# Tuning a minibinder against a nucleotidyltransferase domain-containing protein

The target is a nucleotidyltransferase domain-containing protein from Actinomycetota.

Target sequence: MEMNSKQVRAALREAGVGVAYLFGSRARADARPDSDVDIGLLLDEPLGLMGELRLATRISEALQVADVDVVDLSRAPLGLRGRVVQEGRLLLDDDPNRRVAFEVRTRMQYFDEHPTLQRLARAHIAHVAERGLNG

Starting binder, the first incumbent: MFERFYMRIKEMKEILQSFDEDDVEELLEELDEIADKFFEFVFAIEESEEDEEDAEEYNEMFKAIKKEFKEIFKKVDELMQ

Folding the sequences together gives this model.
């Protein structure tokens, strides 16, 4: 069950992956034993279809689960990236600067596309500045 | 989810077409059959009544299609070795 940290990290590193997340149902508390395993990757260069399938196969063998999917987060839609940042759990973090940059950039892009959140954040910043001036 | 799997089918077909057709003719036929099964599966879901009890059946159908695709992947992977 938790064997995925050592063997899975080895498979990820051999594929050239420095940052990876578990996401989807397995990252939430509602996972079933037959739930899919969804793994998000930060990649400089895409692995391509065959590379992704090879990595998924190696992870499937390591975890002894039939359904493993790997997703290139560096080229994924904002909605998926946002979900991973919000709900995902780190499996591998050999490059913390890259991880933080990805998470910050994703949150900022999500923020820019949701004007309601922008209004709330501006109101909060103005409130904090007002308190500081009165302080 | 379904769009991503369809794109994978298309990408696998492009990979197979980079080989000599005589070497991969059977695999191309198998991939076309998977694509047909996938579209039939998608149409069946869109035409069915929205019934929670059918969700497990649809999950198993899609798993079977993905398993067939994985078998093609294994054969292509060996060709590329």
């Amino acid at each position: 069950m938790e064997m995925n940290s050592k063997q899975v990290r080895a498979a990820l590193r051999e594929a050239g992956v420095g940052v990876a997340y578990l996401f989807g149902s397995r990252a939430r508390a509602d996972a079933r034993p037959d739930s899919d395993v969804d793994i998000g990757l930060l990649l400089d260069e895409p692995l391509g279809l065959m590379g992704e399938l090879r990595l998924a196969t190696r992870i499937s063998e390591a975890l002894q689960v039939a359904d493993v999917d790997v997703v290139d987060l560096s080229r994924a839609p904002l909605g998926l990236r946002g979900r991973v940042v919000q709900e995902g759990r780190l499996l591998l973090d050999d490059d913390p600067n890259r991880r933080v940059a990805f998470e910050v950039r994703t949150r900022m892009q999500y923020f820019d596309e949701h004007p309601t959140l922008q209004r709330l954040a501006r109101a909060h910043i103005a409130h904090v500045a007002e308190r500081g001036l009165n302080g | 989810m379904f769009e991503r799997f369809y794109m994978r089918i298309k990408e696998m077909k492009e990979i197979l077409q980079s080989f000599d057709e005589d070497d991969v003719e059977e695999l191309l036929e198998e991939l076309d059959e998977i694509a047909d099964k996938f579209f039939e599966f998608v149409f069946a879901i869109e035409e069915s009544e929205e019934d929670e009890e059918d969700a497990e059946e649809y999950n198993e159908m899609f798993k079977a299609i993905k398993k067939e695709f994985k078998e093609i992947f294994k054969k292509v992977d060996e060709l590329m070795q």

All structures and outcomes here are computed predictions, and none has been confirmed by experiment.

## R8N/K63N

What does R8N/K63N do to predicted affinity for the target?

Prediction: It lowers it. In binder helix 1, R8 lies against target L49 and forms salt bridges with target E52 and D69. Neutral asparagine keeps only the L49 contact. In helix 3, N63 loses K63's glancing contact with target D34 and D67. Removing positive charge near acidic residues probably costs, though the swaps cannot be judged separately.

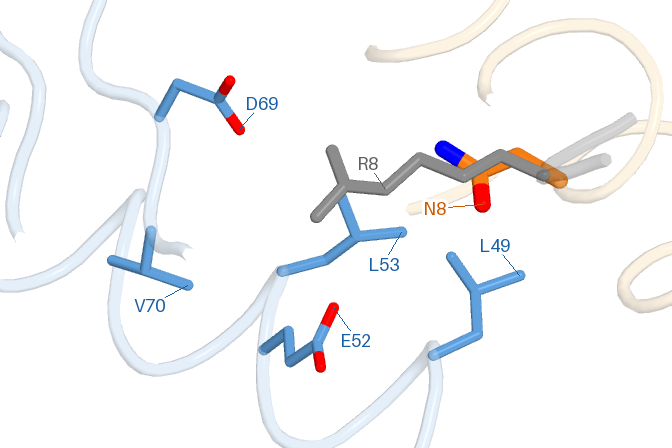
R8N near target L49, E52 and D69, with the old side chain gray, the new one orange and target residues blue. Only one of the repeated predictions is pictured each time, with dashes for its possible hydrogen bonds; some don't hold up in repeat predictions, and the text doesn't count them.

## R4A

Is R4A predicted to bind worse than the incumbent?

Prediction: Yes, it is worse. R4, in helix 1, pairs with target E52 and D69 and hydrogen-bonds to the target's V70 backbone. Alanine does none of this. Binder R8 takes over the backbone bond, and binder E11 and K63 gain salt bridges with target R75 and D36, but these apparently fail to compensate.

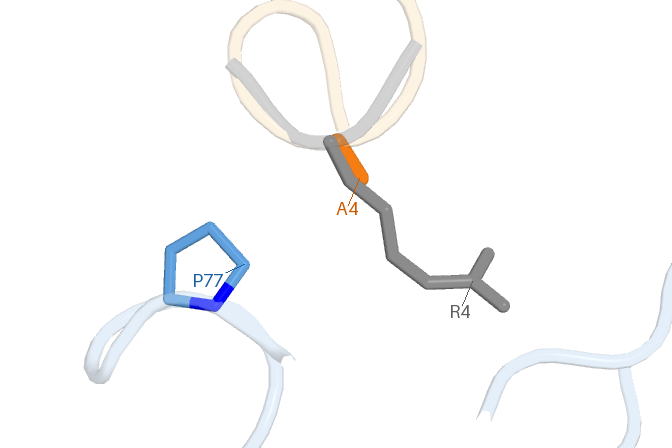
R4A with target P77, the old binder overlaid on the new pose.

## I15W

Does I15W retain less predicted affinity than the incumbent?

Prediction: Yes, far less. I15, in helix 1, rests against target M50. With tryptophan, the binder cannot be placed reliably. The large ring may not fit where isoleucine does.

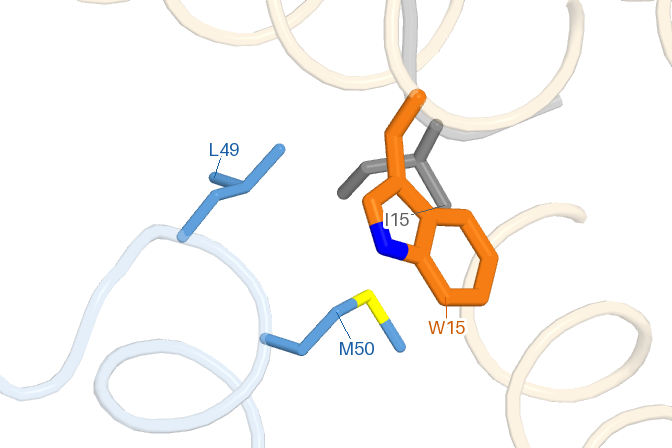
I15W near target L49 and M50, overlaid on the earlier design's pose.

## F43E/K67Q

Does F43E/K67Q compromise predicted binding?

Prediction: No, it improves it, and this mutant becomes the incumbent. Neither position, in helices 2 and 3 respectively, steadily touches the target before or after. Binder R4 gains contact with target V71, but any link to the swaps is unclear.

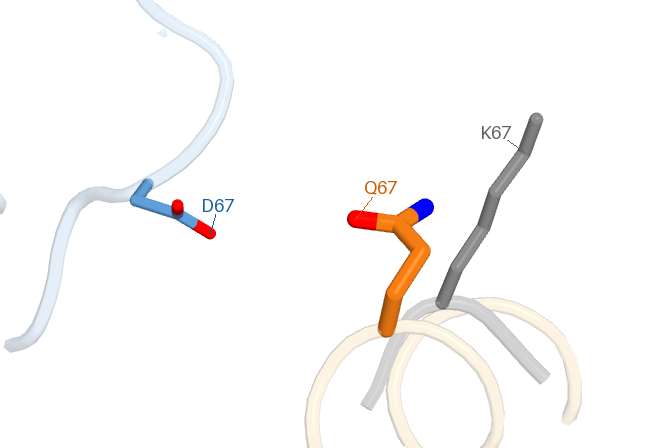
K67Q with target D67.

## R4K/E56D/K63V/F73L

Which way does predicted binding move with R4K/E56D/K63V/F73L?

Prediction: Sharply downward, with no dependable pose. Besides replacing R4, this mutant alters helix 3, where E56 pairs with target R32, K63 hydrogen-bonds to the target's D34 backbone, and F73 lies across target M50, L53 and R54. Shorter reach or a smaller hydrophobic surface could each be responsible.

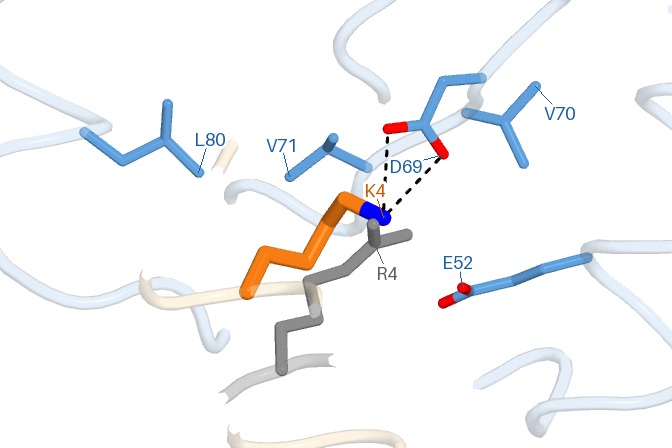
R4K near target E52, D69, V70 and V71.

## R4G/M12I/K70R/F73Q

Does R4G/M12I/K70R/F73Q help or hurt predicted binding?

Prediction: It hurts badly, leaving the binder's placement uncertain. Glycine removes R4's charged side chain, and polar glutamine replaces F73's ring. The other swaps disturb M12, which meets target L49 and M50 from helix 1, and K70, which bonds to the target's A66 backbone from helix 3. Blame cannot be assigned to any one swap.

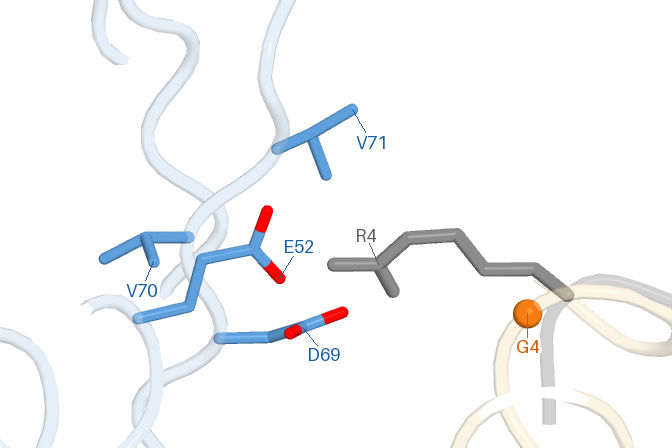
R4G near target E52, D69, V70 and V71, overlaid on the earlier design's pose.

## M80Q

What does M80Q do to predicted affinity?

Prediction: It raises it, making this the incumbent. At the end of helix 3, M80 touches target M50. Glutamine keeps that contact and adds a hydrogen bond to target R54, although binder D77 loses touch with M50. An amide on a similarly long side chain seems to suit this boundary between nonpolar and charged surface.

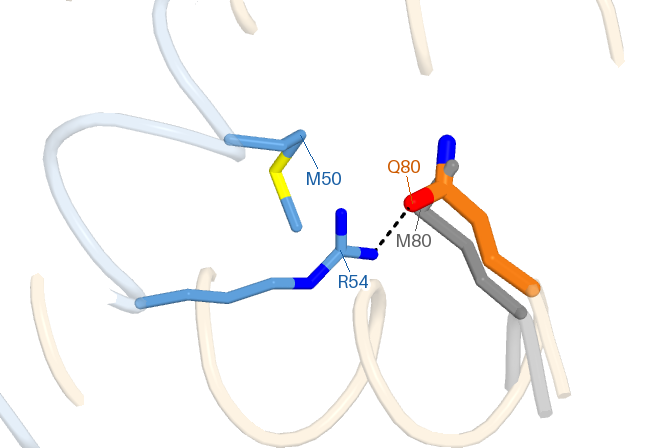
M80Q with target M50 and R54.

## I15L/F73Y

Is I15L/F73Y predicted to bind worse than the incumbent?

Prediction: Yes, much worse. Binder L15 still meets target M50, and Y73 still covers target M50, L53 and R54. Elsewhere, binder M12 loses M50, D77 shifts its packing from R54 to M50, and K66 gains a salt bridge with target D67. Altered shape or the added hydroxyl may unsettle the fit, but the contacts hardly explain so large a drop.

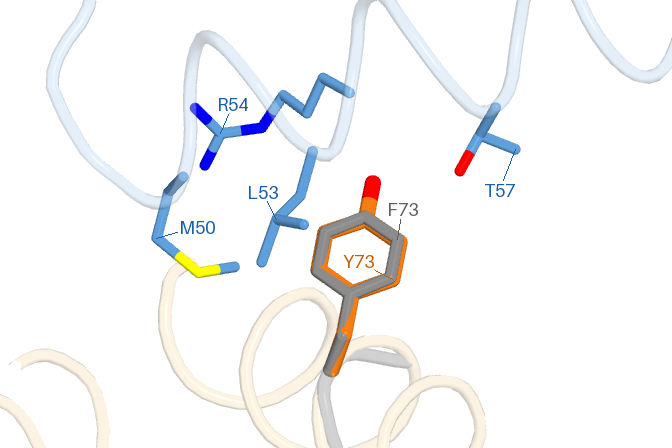
F73Y near target M50, L53, R54 and T57, the old binder overlaid on the new pose.

## K63R/F69Y/F73H/V76A

Does K63R/F69Y/F73H/V76A retain less predicted affinity?

Prediction: Yes, far less, and no trustworthy complex emerges. Along helix 3 of the incumbent, K63 pairs with target D36 and D67, F69 grazes target L49 and L53, and both F73 and V76 meet target M50. More polar rings and a smaller residue at 76 plausibly weaken this hydrophobic face together.

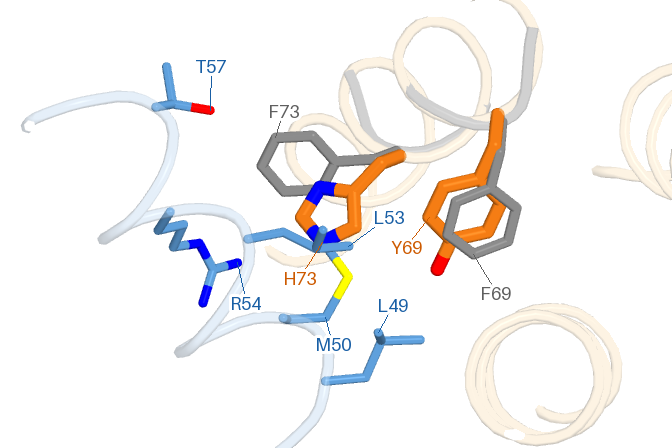
F73H and F69Y near target L49, M50, L53 and R54, overlaid on the earlier design's pose.

## R8I

Does R8I compromise predicted binding?

Prediction: Yes, severely, and the binder has no reliable position. The incumbent's R8 touches target L49, pairs with target E52 and D69, and bonds to the target's V70 backbone. Isoleucine could offer only nonpolar contact, which suggests that this position needs a long, positive side chain.

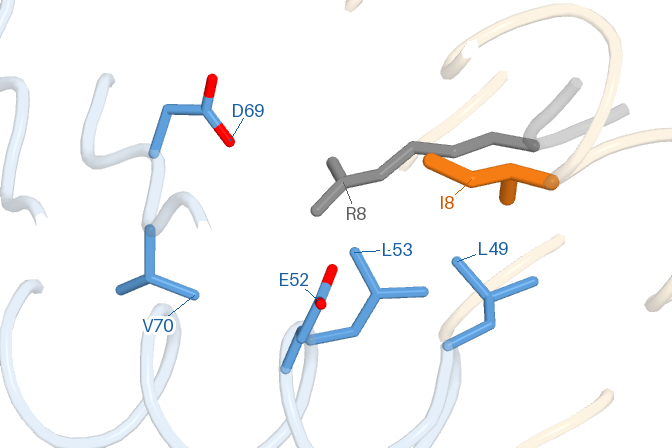
R8I near target L49, E52, D69 and V70, overlaid on the earlier design's pose.

## R8K/E11Q/V42A/N59R

Which way does predicted binding move with R8K/E11Q/V42A/N59R?

Prediction: Upward, and this mutant becomes the incumbent. Binder K8 keeps target L49 and the D69 salt bridge, giving up E52 and V70. Q11, like E11, touches L49, while position 42 in helix 2 stays clear of the target. In helix 3, R59 makes new contact with target R32 despite their like charges.

Elsewhere, binder R4 loses its V70 bond but gains a salt bridge with target D38. Binder K63 pairs with target D34, which binder E60 also approaches, acid to acid. Lysine evidently serves at position 8 in this setting, but no single swap can be credited.

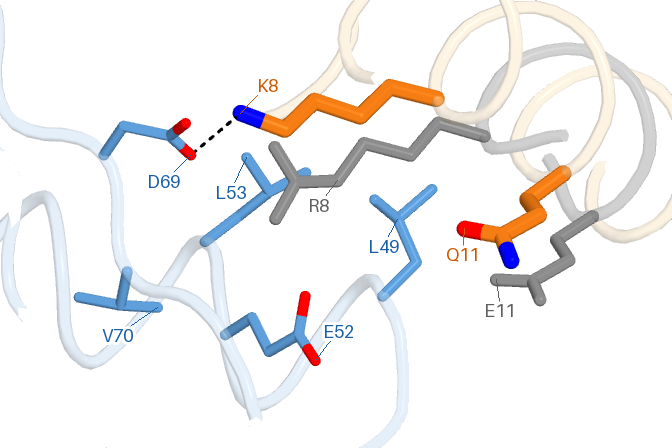
R8K and E11Q near target L49, E52 and D69.

## I45V/A64S

Does I45V/A64S help or hurt predicted binding?

Prediction: Neither, to any clear degree, so the incumbent stays. These modest swaps in helices 2 and 3 involve no lasting target contact, before or after.

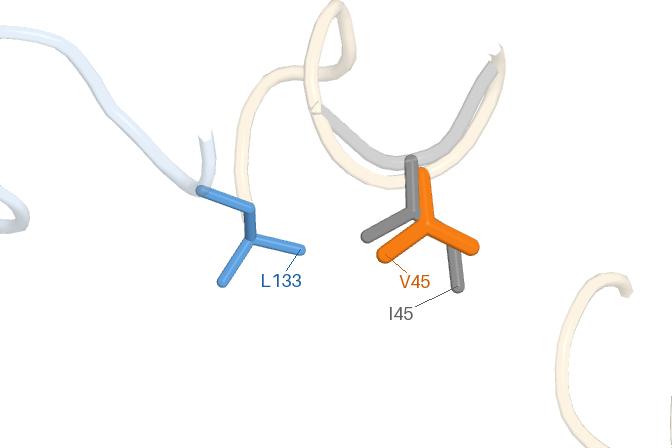
I45V with target L133, the old binder overlaid on the new pose.

## K8D/F73W/D77E/Q80H

What does K8D/F73W/D77E/Q80H do to predicted affinity?

Prediction: It lowers it greatly, leaving the pose in doubt. Aspartate replaces the lysine that pairs with target D69, inviting repulsion. Binder F73, D77 and Q80 all meet target M50 and R54, with D77 forming a salt bridge to the latter. Larger replacements may crowd that site.

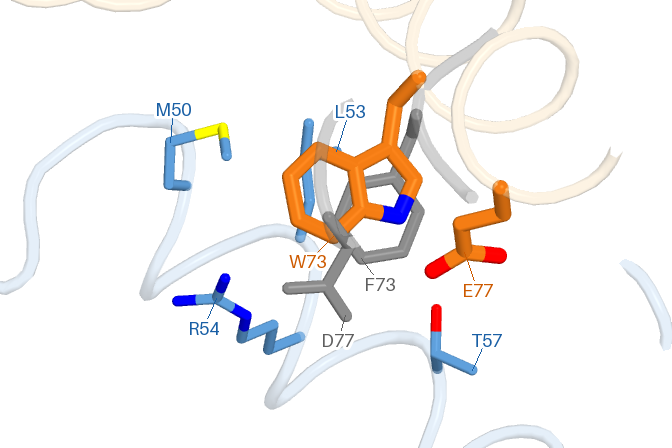
F73W and D77E near target M50, L53, R54 and T57.

## K63R/F73E

Is K63R/F73E predicted to bind worse than the incumbent?

Prediction: Yes, far worse, with no convincing placement. Arginine preserves the charge with which binder K63 engages target D34, whereas glutamate puts an acid where F73 covers target M50 and L53. F73E is the likelier culprit, though it is not tested alone.

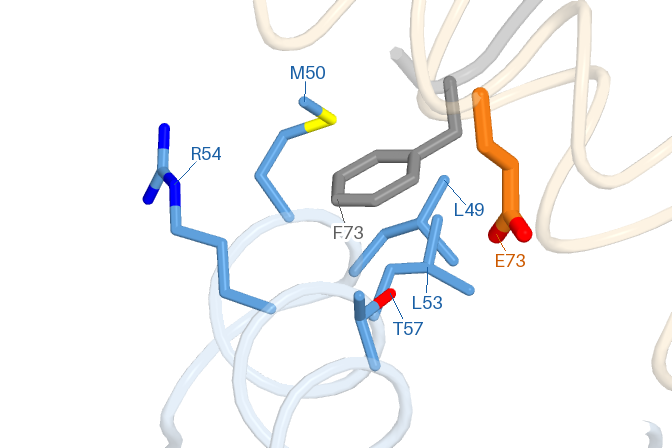
F73E near target M50, L53 and R54, overlaid on the earlier design's pose.

## D32A

Does D32A retain less predicted affinity?

Prediction: Yes, much less. Neither aspartate nor alanine at this position in binder helix 2 steadily touches the target, so the contacts leave the loss unexplained.

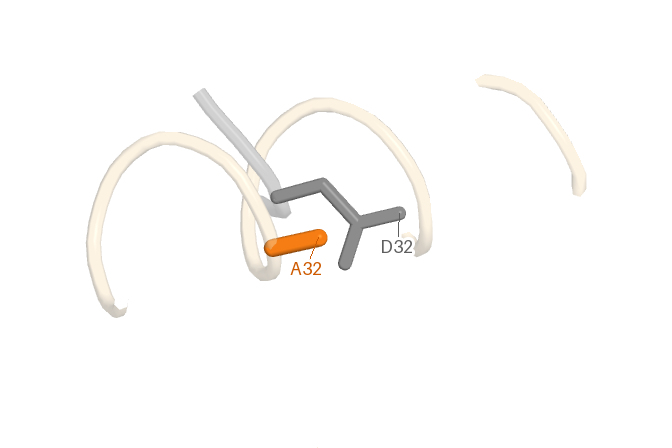
D32A, with no target residue close enough to draw.

## K8S/R59Y

Does K8S/R59Y compromise predicted binding?

Prediction: Yes, heavily, and the complex becomes uncertain. Serine is too short and lacks the charge to replace K8 against target L49 and D69. Tyrosine also replaces R59 beside target R32. Losing the lysine fits the other results at position 8, but either swap may contribute.

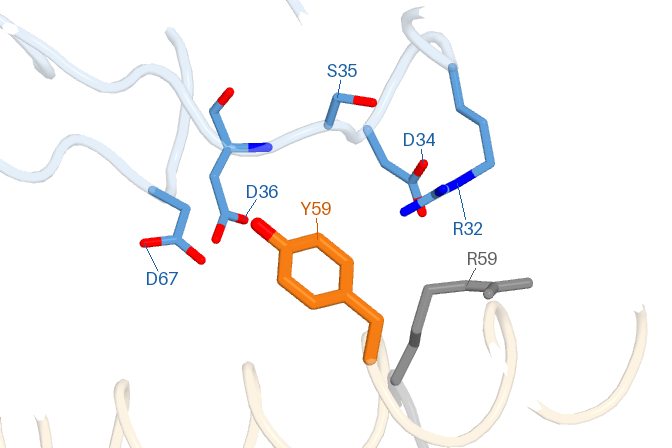
R59Y near target R32, D34 and D36, overlaid on the earlier design's pose.

## What this target wants

The best design carries R8K/E11Q/V42A/F43E/N59R/K67Q/M80Q. It has a confidently modelled interface and is predicted to bind far better than the starting binder.

Final binder: MFERFYMKIKQMKEILQSFDEDDVEELLEELDEIADKFFEFAEAIEESEEDEEDAEEYREMFKAIKQEFKEIFKKVDELQQ

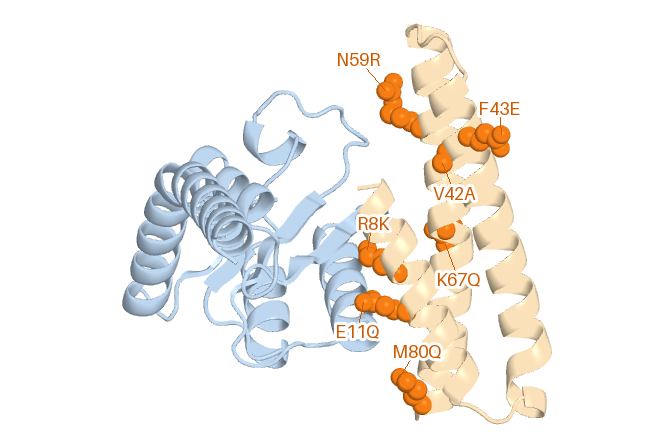
The final complex, target pale blue and binder pale orange, with side chains that differ from the start as orange spheres.

The predictions favor a closely fitted hydrophobic face against target L49, M50 and L53, supplied by binder M12, I15, F69, F73 and V76. Phenylalanine is the safest choice at 73: every mutant replacing it fares far worse, although each carries other swaps too.

Around that face, they favor long, positive side chains toward the target's acids: arginine at binder position 4 for D38 and D69, and lysine or arginine at 8 for D69. In the final model, binder K63 and K66 also engage target D34, D36 and D67. Target R54 is met by binder D77 and by glutamine at 80, the only swap predicted to help on its own.

The predictions argue against stripping the charge from binder positions 4 or 8, putting tryptophan at 15, or making the hydrophobic face more polar. Binder D32 is also best kept, since a residue can matter without touching the target.